Target, a bacterial cytochrome c: MPTSRINIRVITATVIAIASFGTADAAEPPAYPADYRNWTHVKSMVIHPGHPLAEPFQGIHHIYANAAARGGLANGSYADGAVFAFDLLEYDTADNASSEGERALLGVMVKDSGRYSETGGWGFEAWQGDSRTERMVNDGGAGCFSCHQDVTERDYVFTQWRN

Starting design, a 75-residue minibinder: QKLSLKARFLFFFLKMRLKKAKSKEEKEKIVKKFLKEIIEADGKNPKNIIEIYRKFYKILKENGLSFKFYFYLLN

Here is the predicted structure of the unmutated complex.
């Protein structure tokens, strides 16, 4: 009885540990943000040829924030449900004006601290061109997060208001 | 002449992932996954294949990885 109880405890702990190591569902990637053009426009930037990020982010991009994300811009802390859209467009320059052209991609960051714990609480995705189905992120957002880790103090969000 | 935006996007994040990787084994797993998808995206065009291999060779060299091993994995 005494030795069997010790063995049972070890076996039980192992089974619990194995069960605790059981399959975790892969985090579902963000949904396409169909209504993002109705959100708050936060900031824009033109990335010219020769910029370190021109490949592949050359173009005019616009950042949009949904209501929850907008609420975090003042202090750099974002609640679950916050979404940023990154709308990257090509541009053409003629007659001393640069005008938007075709969409290169639409990127998103979605705050869900439970679902995306491995990437700072943010899910990352992008769609090619105007497609709502041709997804570009293939690694659960780990690549995207590797850059966004540089701004941990702002909850991994690069954009800020320009007042 | 240029690779598709998806291929260029995947190459950019391949490089970012390799900067953070801690071991040769981890780097090899990342490279295998990304290059398979880059070939699937652009590999039907012979000009794109040449450019993919040129970029791939540079990335392997910069990360101390054998390109001979990765050519086997891509075939």
């Amino acid at each position: 009885m005494p030795t069997s109880r010790i063995n049972i405890r070890v076996i039980t702990a192992t089974v619990i540990a194995i069960a605790s190591f059981g399959t975790a569902d892969a985090a579902e990637p963000p949904a396409y943000p169909a209504d993002y053009r109705n959100w708050t426009h936060v900031k824009s930037m033109v990335i010219h040829p020769g910029h370190p990020l021109a490949e592949p982010f050359q173009g005019i991009h616009h950042i949009y924030a949904n209501a929850a994300a907008r609420g975090g811009l003042a202090n750099g802390s974002y609640a679950d449900g916050a979404v940023f859209a990154f709308d990257l467009l090509e541009y053409d320059t003629a007659d001393n004006a640069s005008s938007e052209g075709e969409r290169a991609l639409l990127g998103v960051m979605v705050k869900d601290s439970g679902r995306y714990s491995e990437t700072g609480g943010w899910g990352f995705e992008a769609w090619q061109g105007d497609s709502r189905t041709e997804r570009m992120v293939n690694d659960g957002g780990a690549g995207c997060f590797s850059c966004h880790q540089d701004v941990t103090e702002r909850d991994y969000v690069f954009t800020q208001w320009r007042n | 002449q240029k690779l598709s935006l998806k291929a260029r996007f995947l190459f950019f994040f391949l490089k970012m992932r390799l900067k953070k990787a801690k071991s040769k084994e981890e780097k090899e797993k990342i490279v295998k996954k990304f290059l398979k998808e880059i070939i699937e995206a652009d590999g039907k065009n012979p000009k794109n294949i040449i450019e993919i291999y040129r970029k791939f060779y540079k990335i392997l060299k910069e990360n101390g990885l054998s390109f001979k091993f990765y050519f086997y994995l891509l075939n």

The site on the target has a largely hydrophobic patch (Leu53, Pro56, Phe57, Leu105, Ala126, Met136), a polar stretch of loop at Asn138 and Asp139, and a helix carrying Ala142, Gly143 and Ser146. The binder's first helix lays Leu5, Phe9, Phe12 and Phe13 against the patch, while its Arg8 and Arg17 form salt bridges with target Glu55 and Asp139, respectively. Its second helix meets the polar loop through Lys33, Phe34 and Glu37. All structures and outcomes here are computed predictions, with no experimental measurement behind them. Each trial mutates the working design, meaning the best so far, and is compared with it.

Trial 1 makes F12I+R17W+K20Q, and the predicted consequence for complex formation is a large loss. Beforehand, binder Phe12 rests against target Leu53, Pro56 and Phe57, Arg17 pairs with target Asp139, and Lys20 touches target Ser146. The mutant cannot be placed reliably on the target. Losing an aromatic ring or a salt bridge could be costly, but the effects cannot be separated.

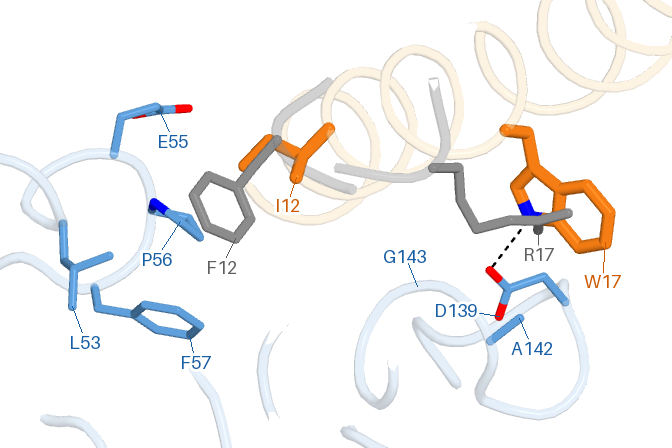
R17W and F12I near target Leu53, Pro56, Phe57 and Asp139, with old side chains gray, new ones orange and target residues blue. These views use one predicted model apiece and draw its polar contacts as dashes; only those that persist from model to model count as bonds in the text.

Trial 2 is L5I+K20R, which, put simply, is predicted to make the binder stick more tightly. Binder Ile5 keeps leucine's contacts with target Ala104, Leu105 and Met136 and adds Gln128. Where lysine only touches target Ser146, binder Arg20 hydrogen-bonds to that residue's backbone and to target Gln149, and forms a salt bridge with Asp150. Arginine's broad, charged tip seems suited to this polar cluster, although either mutation may contribute. Both enter the working design.

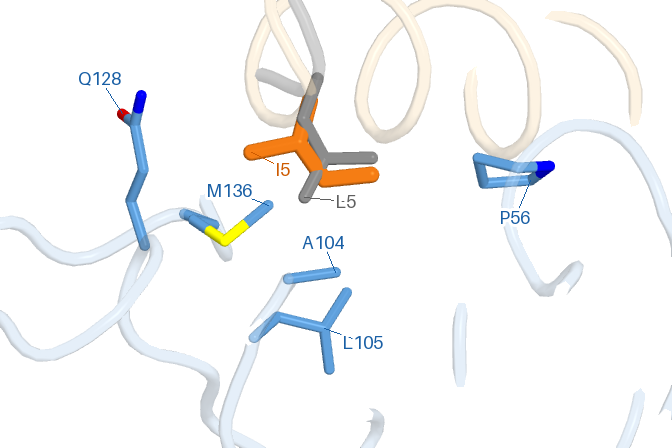
L5I beside target Ala104, Leu105, Gln128 and Met136.

If you make K6G+R8N+E37R, as in trial 3, predicted binding goes down sharply. The replaced residues all make polar contacts: binder Lys6 with the backbone of target Arg135, Arg8 with target Glu55, and Glu37 with target Asn138. No trustworthy arrangement emerges for the mutant, perhaps because these links are disturbed together. Glycine also tends to destabilize helices.

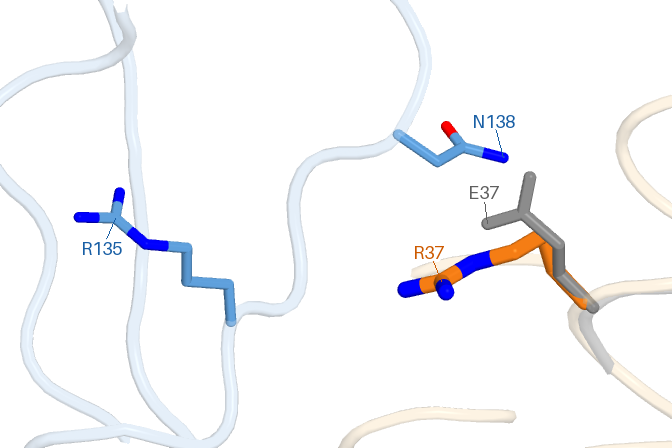
E37R near target Arg135 and Asn138, with the variant laid onto the earlier design's pose.

In trial 4, the computed effect of F34Y+I49L on binding is neutral. Binder Tyr34 stays against target Asn138 and Asp139 and adds a hydrogen bond to Asp139, but binder Glu37 loses its bond to Asn138, so the changes may cancel. Binder position 49, in the third helix, has no lasting target contact either way. Neither mutation is kept.

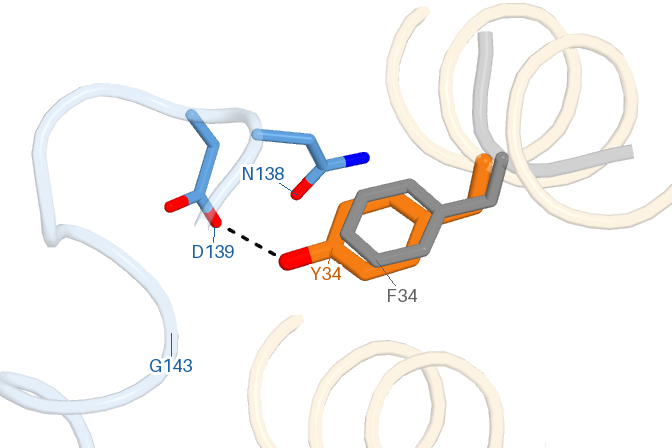
F34Y beside target Asn138, Asp139 and Gly143.

Trial 5 tests E37Y, and honestly, the prediction looks like a wash. Binder Tyr37 replaces glutamate's hydrogen bond to target Asn138 with one to that residue's backbone, and also touches Asp139. Possibly offsetting this, binder Lys33 loses its own bond to that backbone, while Ile5 leaves target Leu105 and Leu10 leaves target Asn138. The working design stands.

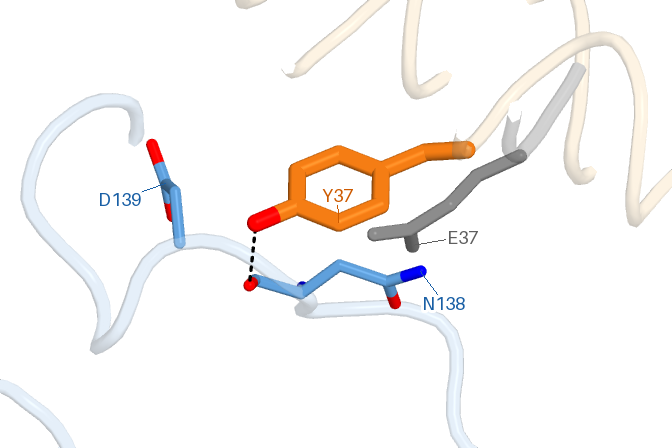
E37Y beside target Asn138 and Asp139.

Trial 6 introduces K6E+R20H, with a large predicted loss for complex formation. Binder His20 still touches target Ser146 but lacks arginine's hydrogen bonds and its salt bridge to Asp150. Binder Glu6 touches target Met136, but a carboxylate cannot donate lysine's hydrogen bond to the Arg135 backbone. Binder Glu37 also loses its bond to target Asn138. This erosion of polar contacts probably explains the drop.

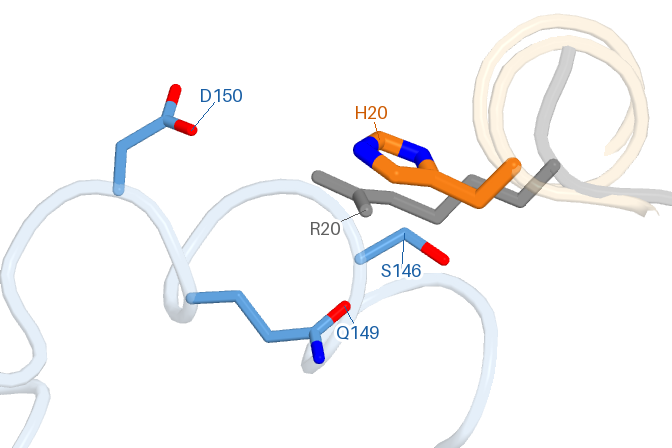
R20H near target Ser146, Gln149 and Asp150.

Put simply, K33E+F34Y+E37Y in trial 7 makes the modelled binder stick more tightly. Binder Tyr34 hydrogen-bonds to target Asp139, and Tyr37 to the backbone of target Asn138, which binder position 33 no longer contacts. Neither tyrosine helps in its earlier trial, so the benefit seems to depend on the combination, perhaps because Tyr37 takes over lysine's backbone bond with Tyr34 alongside. Despite some lost packing at binder Ile5 and Leu10, all three mutations are carried forward.

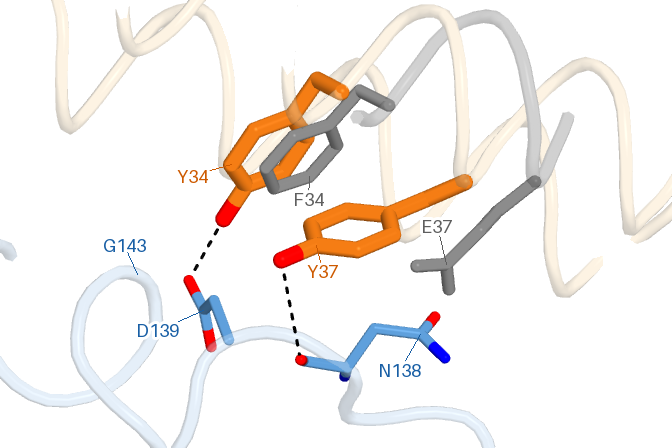
E37Y and F34Y beside target Asn138, Asp139 and Gly143.

If you make I5V+R20P, as in trial 8, expected binding goes down. Binder Val5 touches target Ala104 and Gln128 but loses Met136, and Pro20 gives up arginine's hold on target Ser146, Gln149 and Asp150. Proline also lacks the backbone hydrogen that helices rely on, so it may disturb the binder itself.

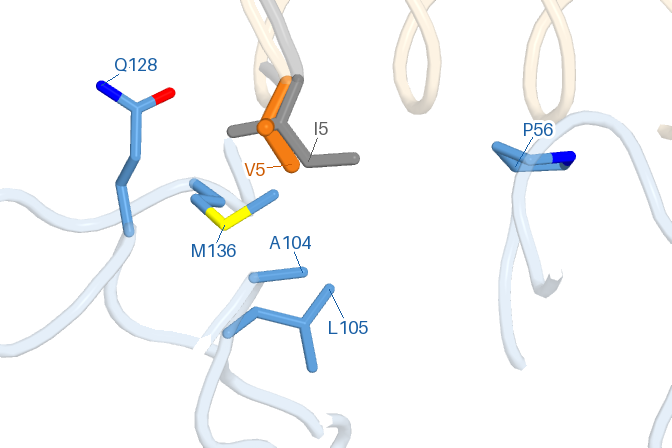
I5V near target Ala104, Leu105, Gln128 and Met136.

In trial 9, the predicted effect of K6S+R17A on binding is strongly detrimental. Binder Ser6 trades lysine's contacts for a hydrogen bond to target Gln128. Binder Ala17, short and uncharged, loses the salt bridge to target Asp139 and the packing against Ala142 and Gly143. That is a plausible cause, though binder Arg8 and Phe9 also lose some packing.

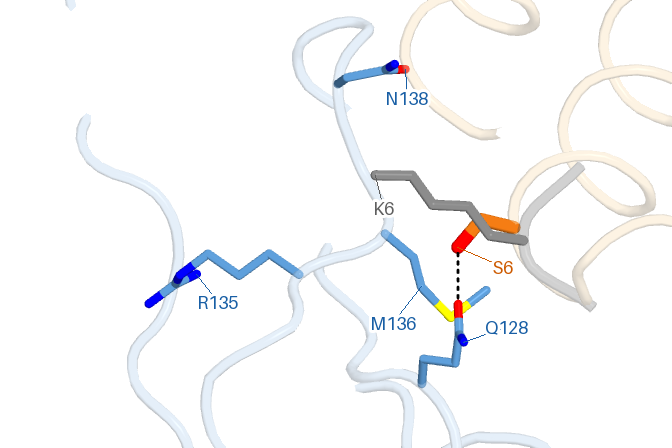
K6S near target Gln128, Arg135, Met136 and Asn138.

Trial 10 tests F9Y+F13W+M16H, which honestly looks like a step backward in the prediction. Contacts change little: binder Tyr9 loses target Val137, Trp13 gains target Cys147, His16 keeps it, and binder Phe12 loses it. Larger or more polar rings may fit this mostly nonpolar surface poorly, but the contacts do not settle the matter.

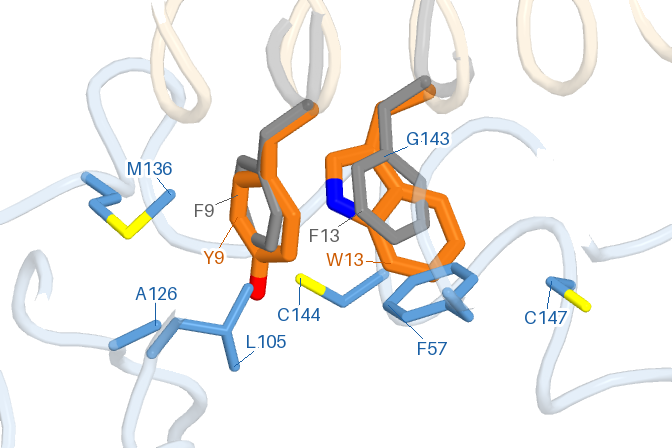
F9Y and F13W among target Phe57, Leu105, Met136, Gly143 and Cys147.

Trial 11 makes Y53E, with no real difference predicted for complex formation. Binder position 53 lies in the third helix and does not steadily engage the target as either tyrosine or glutamate, which probably explains why so drastic a chemical change matters so little. It is not kept.

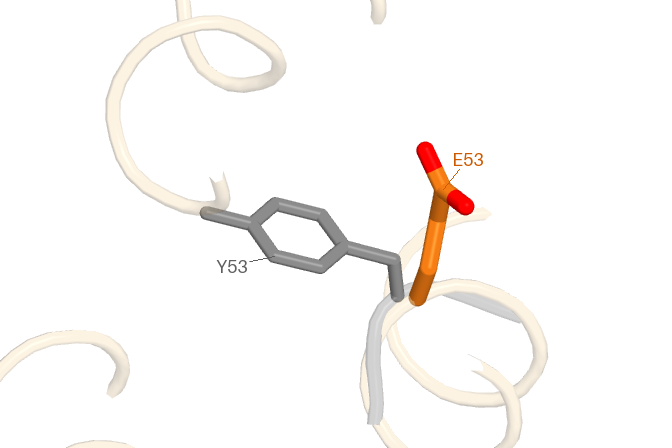
Y53E on the binder, with no target residue close enough to be drawn.

Trial 12 is K6L, which, put simply, is expected to make the binder stick less tightly. Binder Leu6 retains contact with target Met136 but loses Gln128 and the hydrogen bond to the Arg135 backbone. Binder Phe9 shifts its contacts, and Phe12 leaves target Cys147. This isolated mutation suggests that hydrophobic contact alone is not enough at position 6.

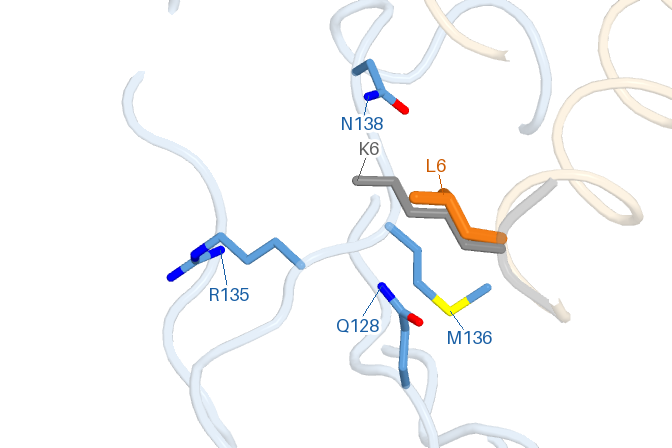
K6L near target Gln128, Arg135, Met136 and Asn138.

If you make M16Q, as in trial 13, predicted binding stays put. Binder Gln16 lies against target Cys147 just as methionine does, although binder Lys6 slips off target Gln128. Methionine and glutamine have similar reach, which may matter more here than polarity. The working design keeps Met16.

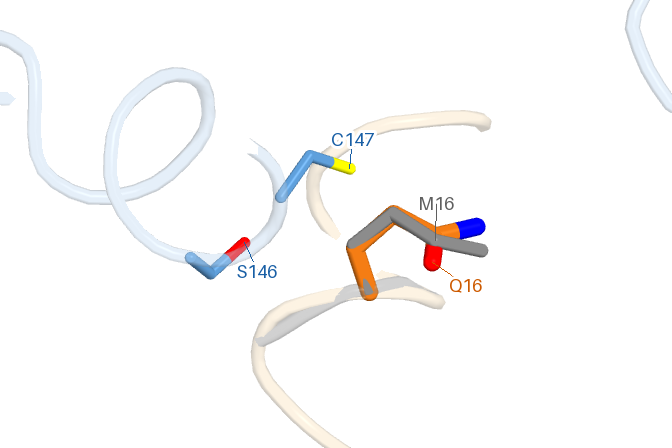
M16Q beside target Ser146 and Cys147.

In trial 14, the computed effect of F13Q on binding is favorable. Binder Phe13 sits against target Phe57, Gly143 and Cys144. Of these, Gln13 keeps only Gly143, but it adds a hydrogen bond to the backbone of target Met136. Satisfying a backbone polar group within the interface apparently outweighs the lost packing, including that of binder Phe9 against target Leu105 and Val137. F13Q joins the working design.

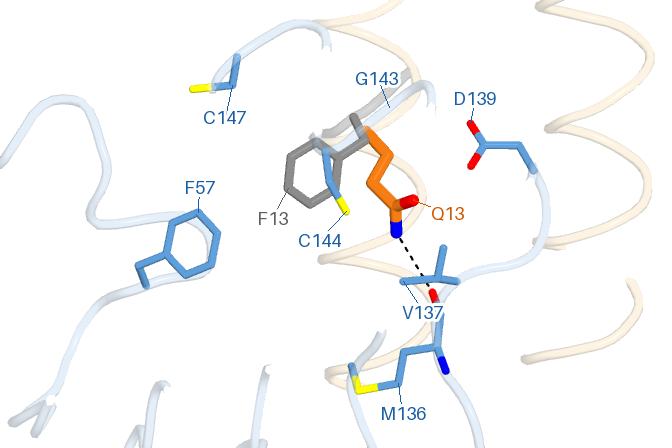
F13Q among target Phe57, Met136, Gly143 and Cys144.

Trial 15 tests K6T, and honestly, the modelled mutant looks like a wash. Binder Thr6 still touches target Met136 and hydrogen-bonds to Gln128 in place of the Arg135 backbone. The new polar link seems to compensate for the old, which leucine's side chain cannot do. Lys6 stays.

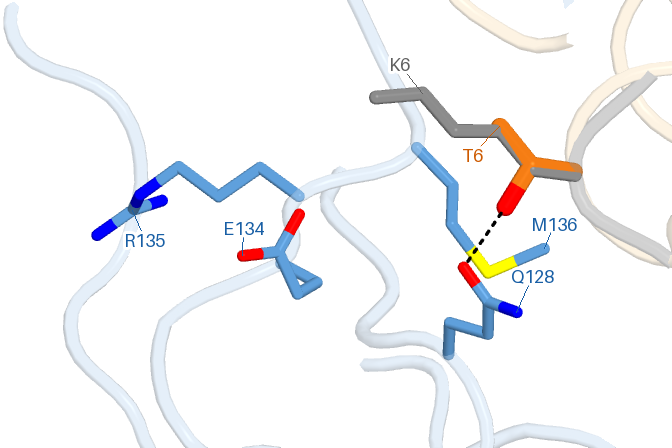
K6T near target Gln128, Glu134, Arg135 and Met136.

Trial 16 introduces L10Q+R17M, and the predicted consequence for complex formation is a loss. Where binder Leu10 only grazes the target, Gln10 hydrogen-bonds to target Asn138 and the Met136 backbone, but binder Gln13 loses its own bond to that backbone. Binder Met17 still covers target Ala142 and Gly143, yet cannot form the salt bridge with Asp139. The missing charge, competition between the glutamines, or both may be responsible.

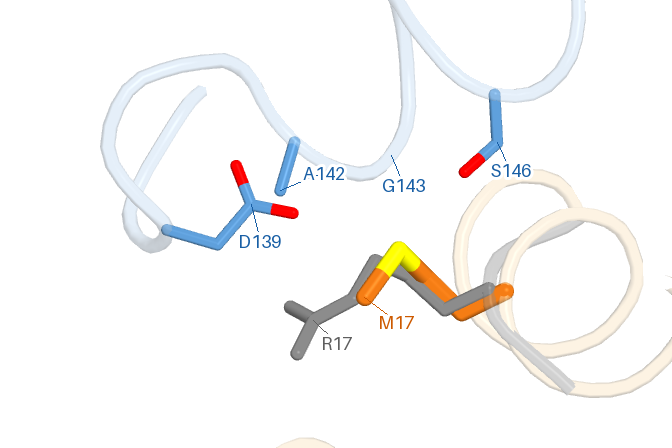
R17M near target Asp139, Ala142, Gly143 and Ser146.

Put simply, R17M+Y37G+K44G in trial 17 is predicted to make the binder stick far less tightly. Binder Met17 again lacks the salt bridge to target Asp139, and Gly37 loses tyrosine's packing and backbone hydrogen bond at target Asn138. Binder position 44, in a loop, has no stable target contact before or after. The binder shifts on the target, plausibly because both helices loosen their grip on the polar loop.

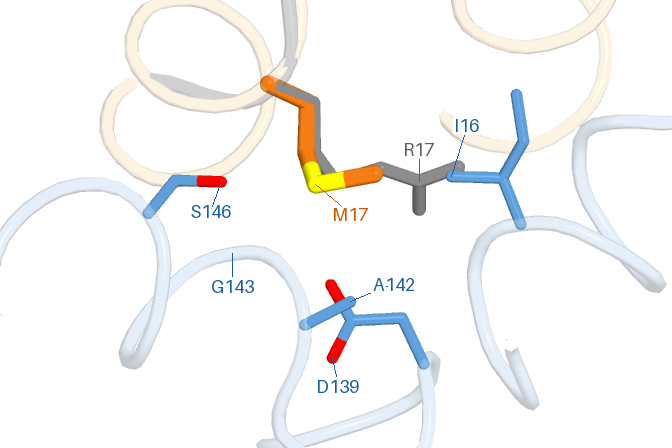
R17M near target Ile16, Asp139, Ala142, Gly143 and Ser146, with the old binder laid onto the new pose.

If you make K6Y, as in trial 18, computed binding stays about where it is. Binder Tyr6 gives up the bond to the target Arg135 backbone, but lies against target Gln128 and Met136 and hydrogen-bonds to Asn138. As with threonine, a substitute hydrogen bond appears to suffice. The mutation is not adopted.

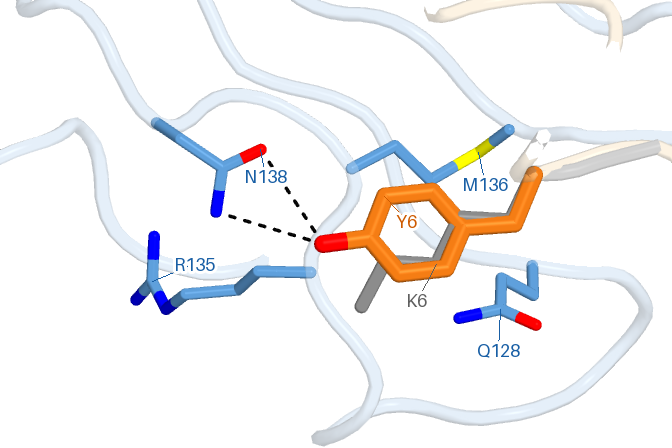
K6Y near target Gln128, Arg135, Met136 and Asn138, with the old binder laid onto the new pose.

The best design overall comes from trial 14 and carries L5I+F13Q+K20R+K33E+F34Y+E37Y. It is predicted to be far better than the starting design, and its interface is modelled with confidence.

Final design: QKLSIKARFLFFQLKMRLKRAKSKEEKEKIVKEYLKYIIEADGKNPKNIIEIYRKFYKILKENGLSFKFYFYLLN

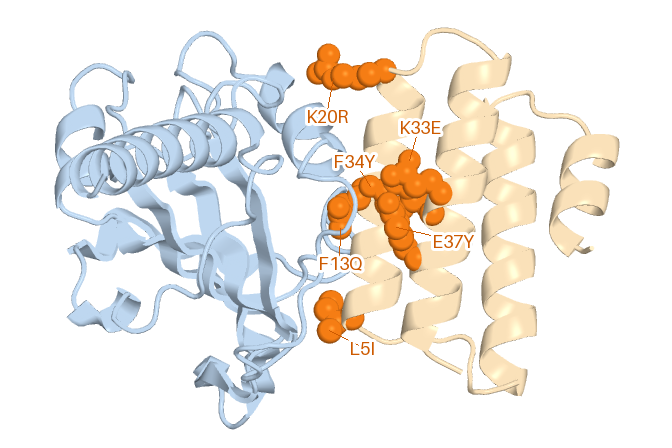
The whole final complex, with the target pale blue, the binder pale orange and side chains that differ from the start as orange spheres.

Against this target, the predictions favor a first helix that combines hydrophobic packing with well-placed polar groups. Binder Ile5, Phe9 and Phe12 cover the patch around target Phe57 and Met136, while glutamine outperforms phenylalanine at position 13, apparently by reaching the target backbone. Arginines at binder positions 8, 17 and 20 pair with target Glu55, Asp139 and Asp150, respectively. Position 6 does best with a side chain that both touches target Met136 and makes a hydrogen bond, as lysine, threonine and tyrosine do, and position 16 accepts methionine or glutamine.

On the second helix, the predictions favor Tyr34 and Tyr37 together against target Asn138 and Asp139. Binder Glu33 accompanies them but ends up near the like charge of Asp139, so its own value is uncertain. The predictions argue against leucine at position 6 and, on the evidence of combined mutations only, against removing the interface arginines, putting glycine or proline into the contacting helices, or combining bulkier rings at positions 9 and 13 with histidine at 16.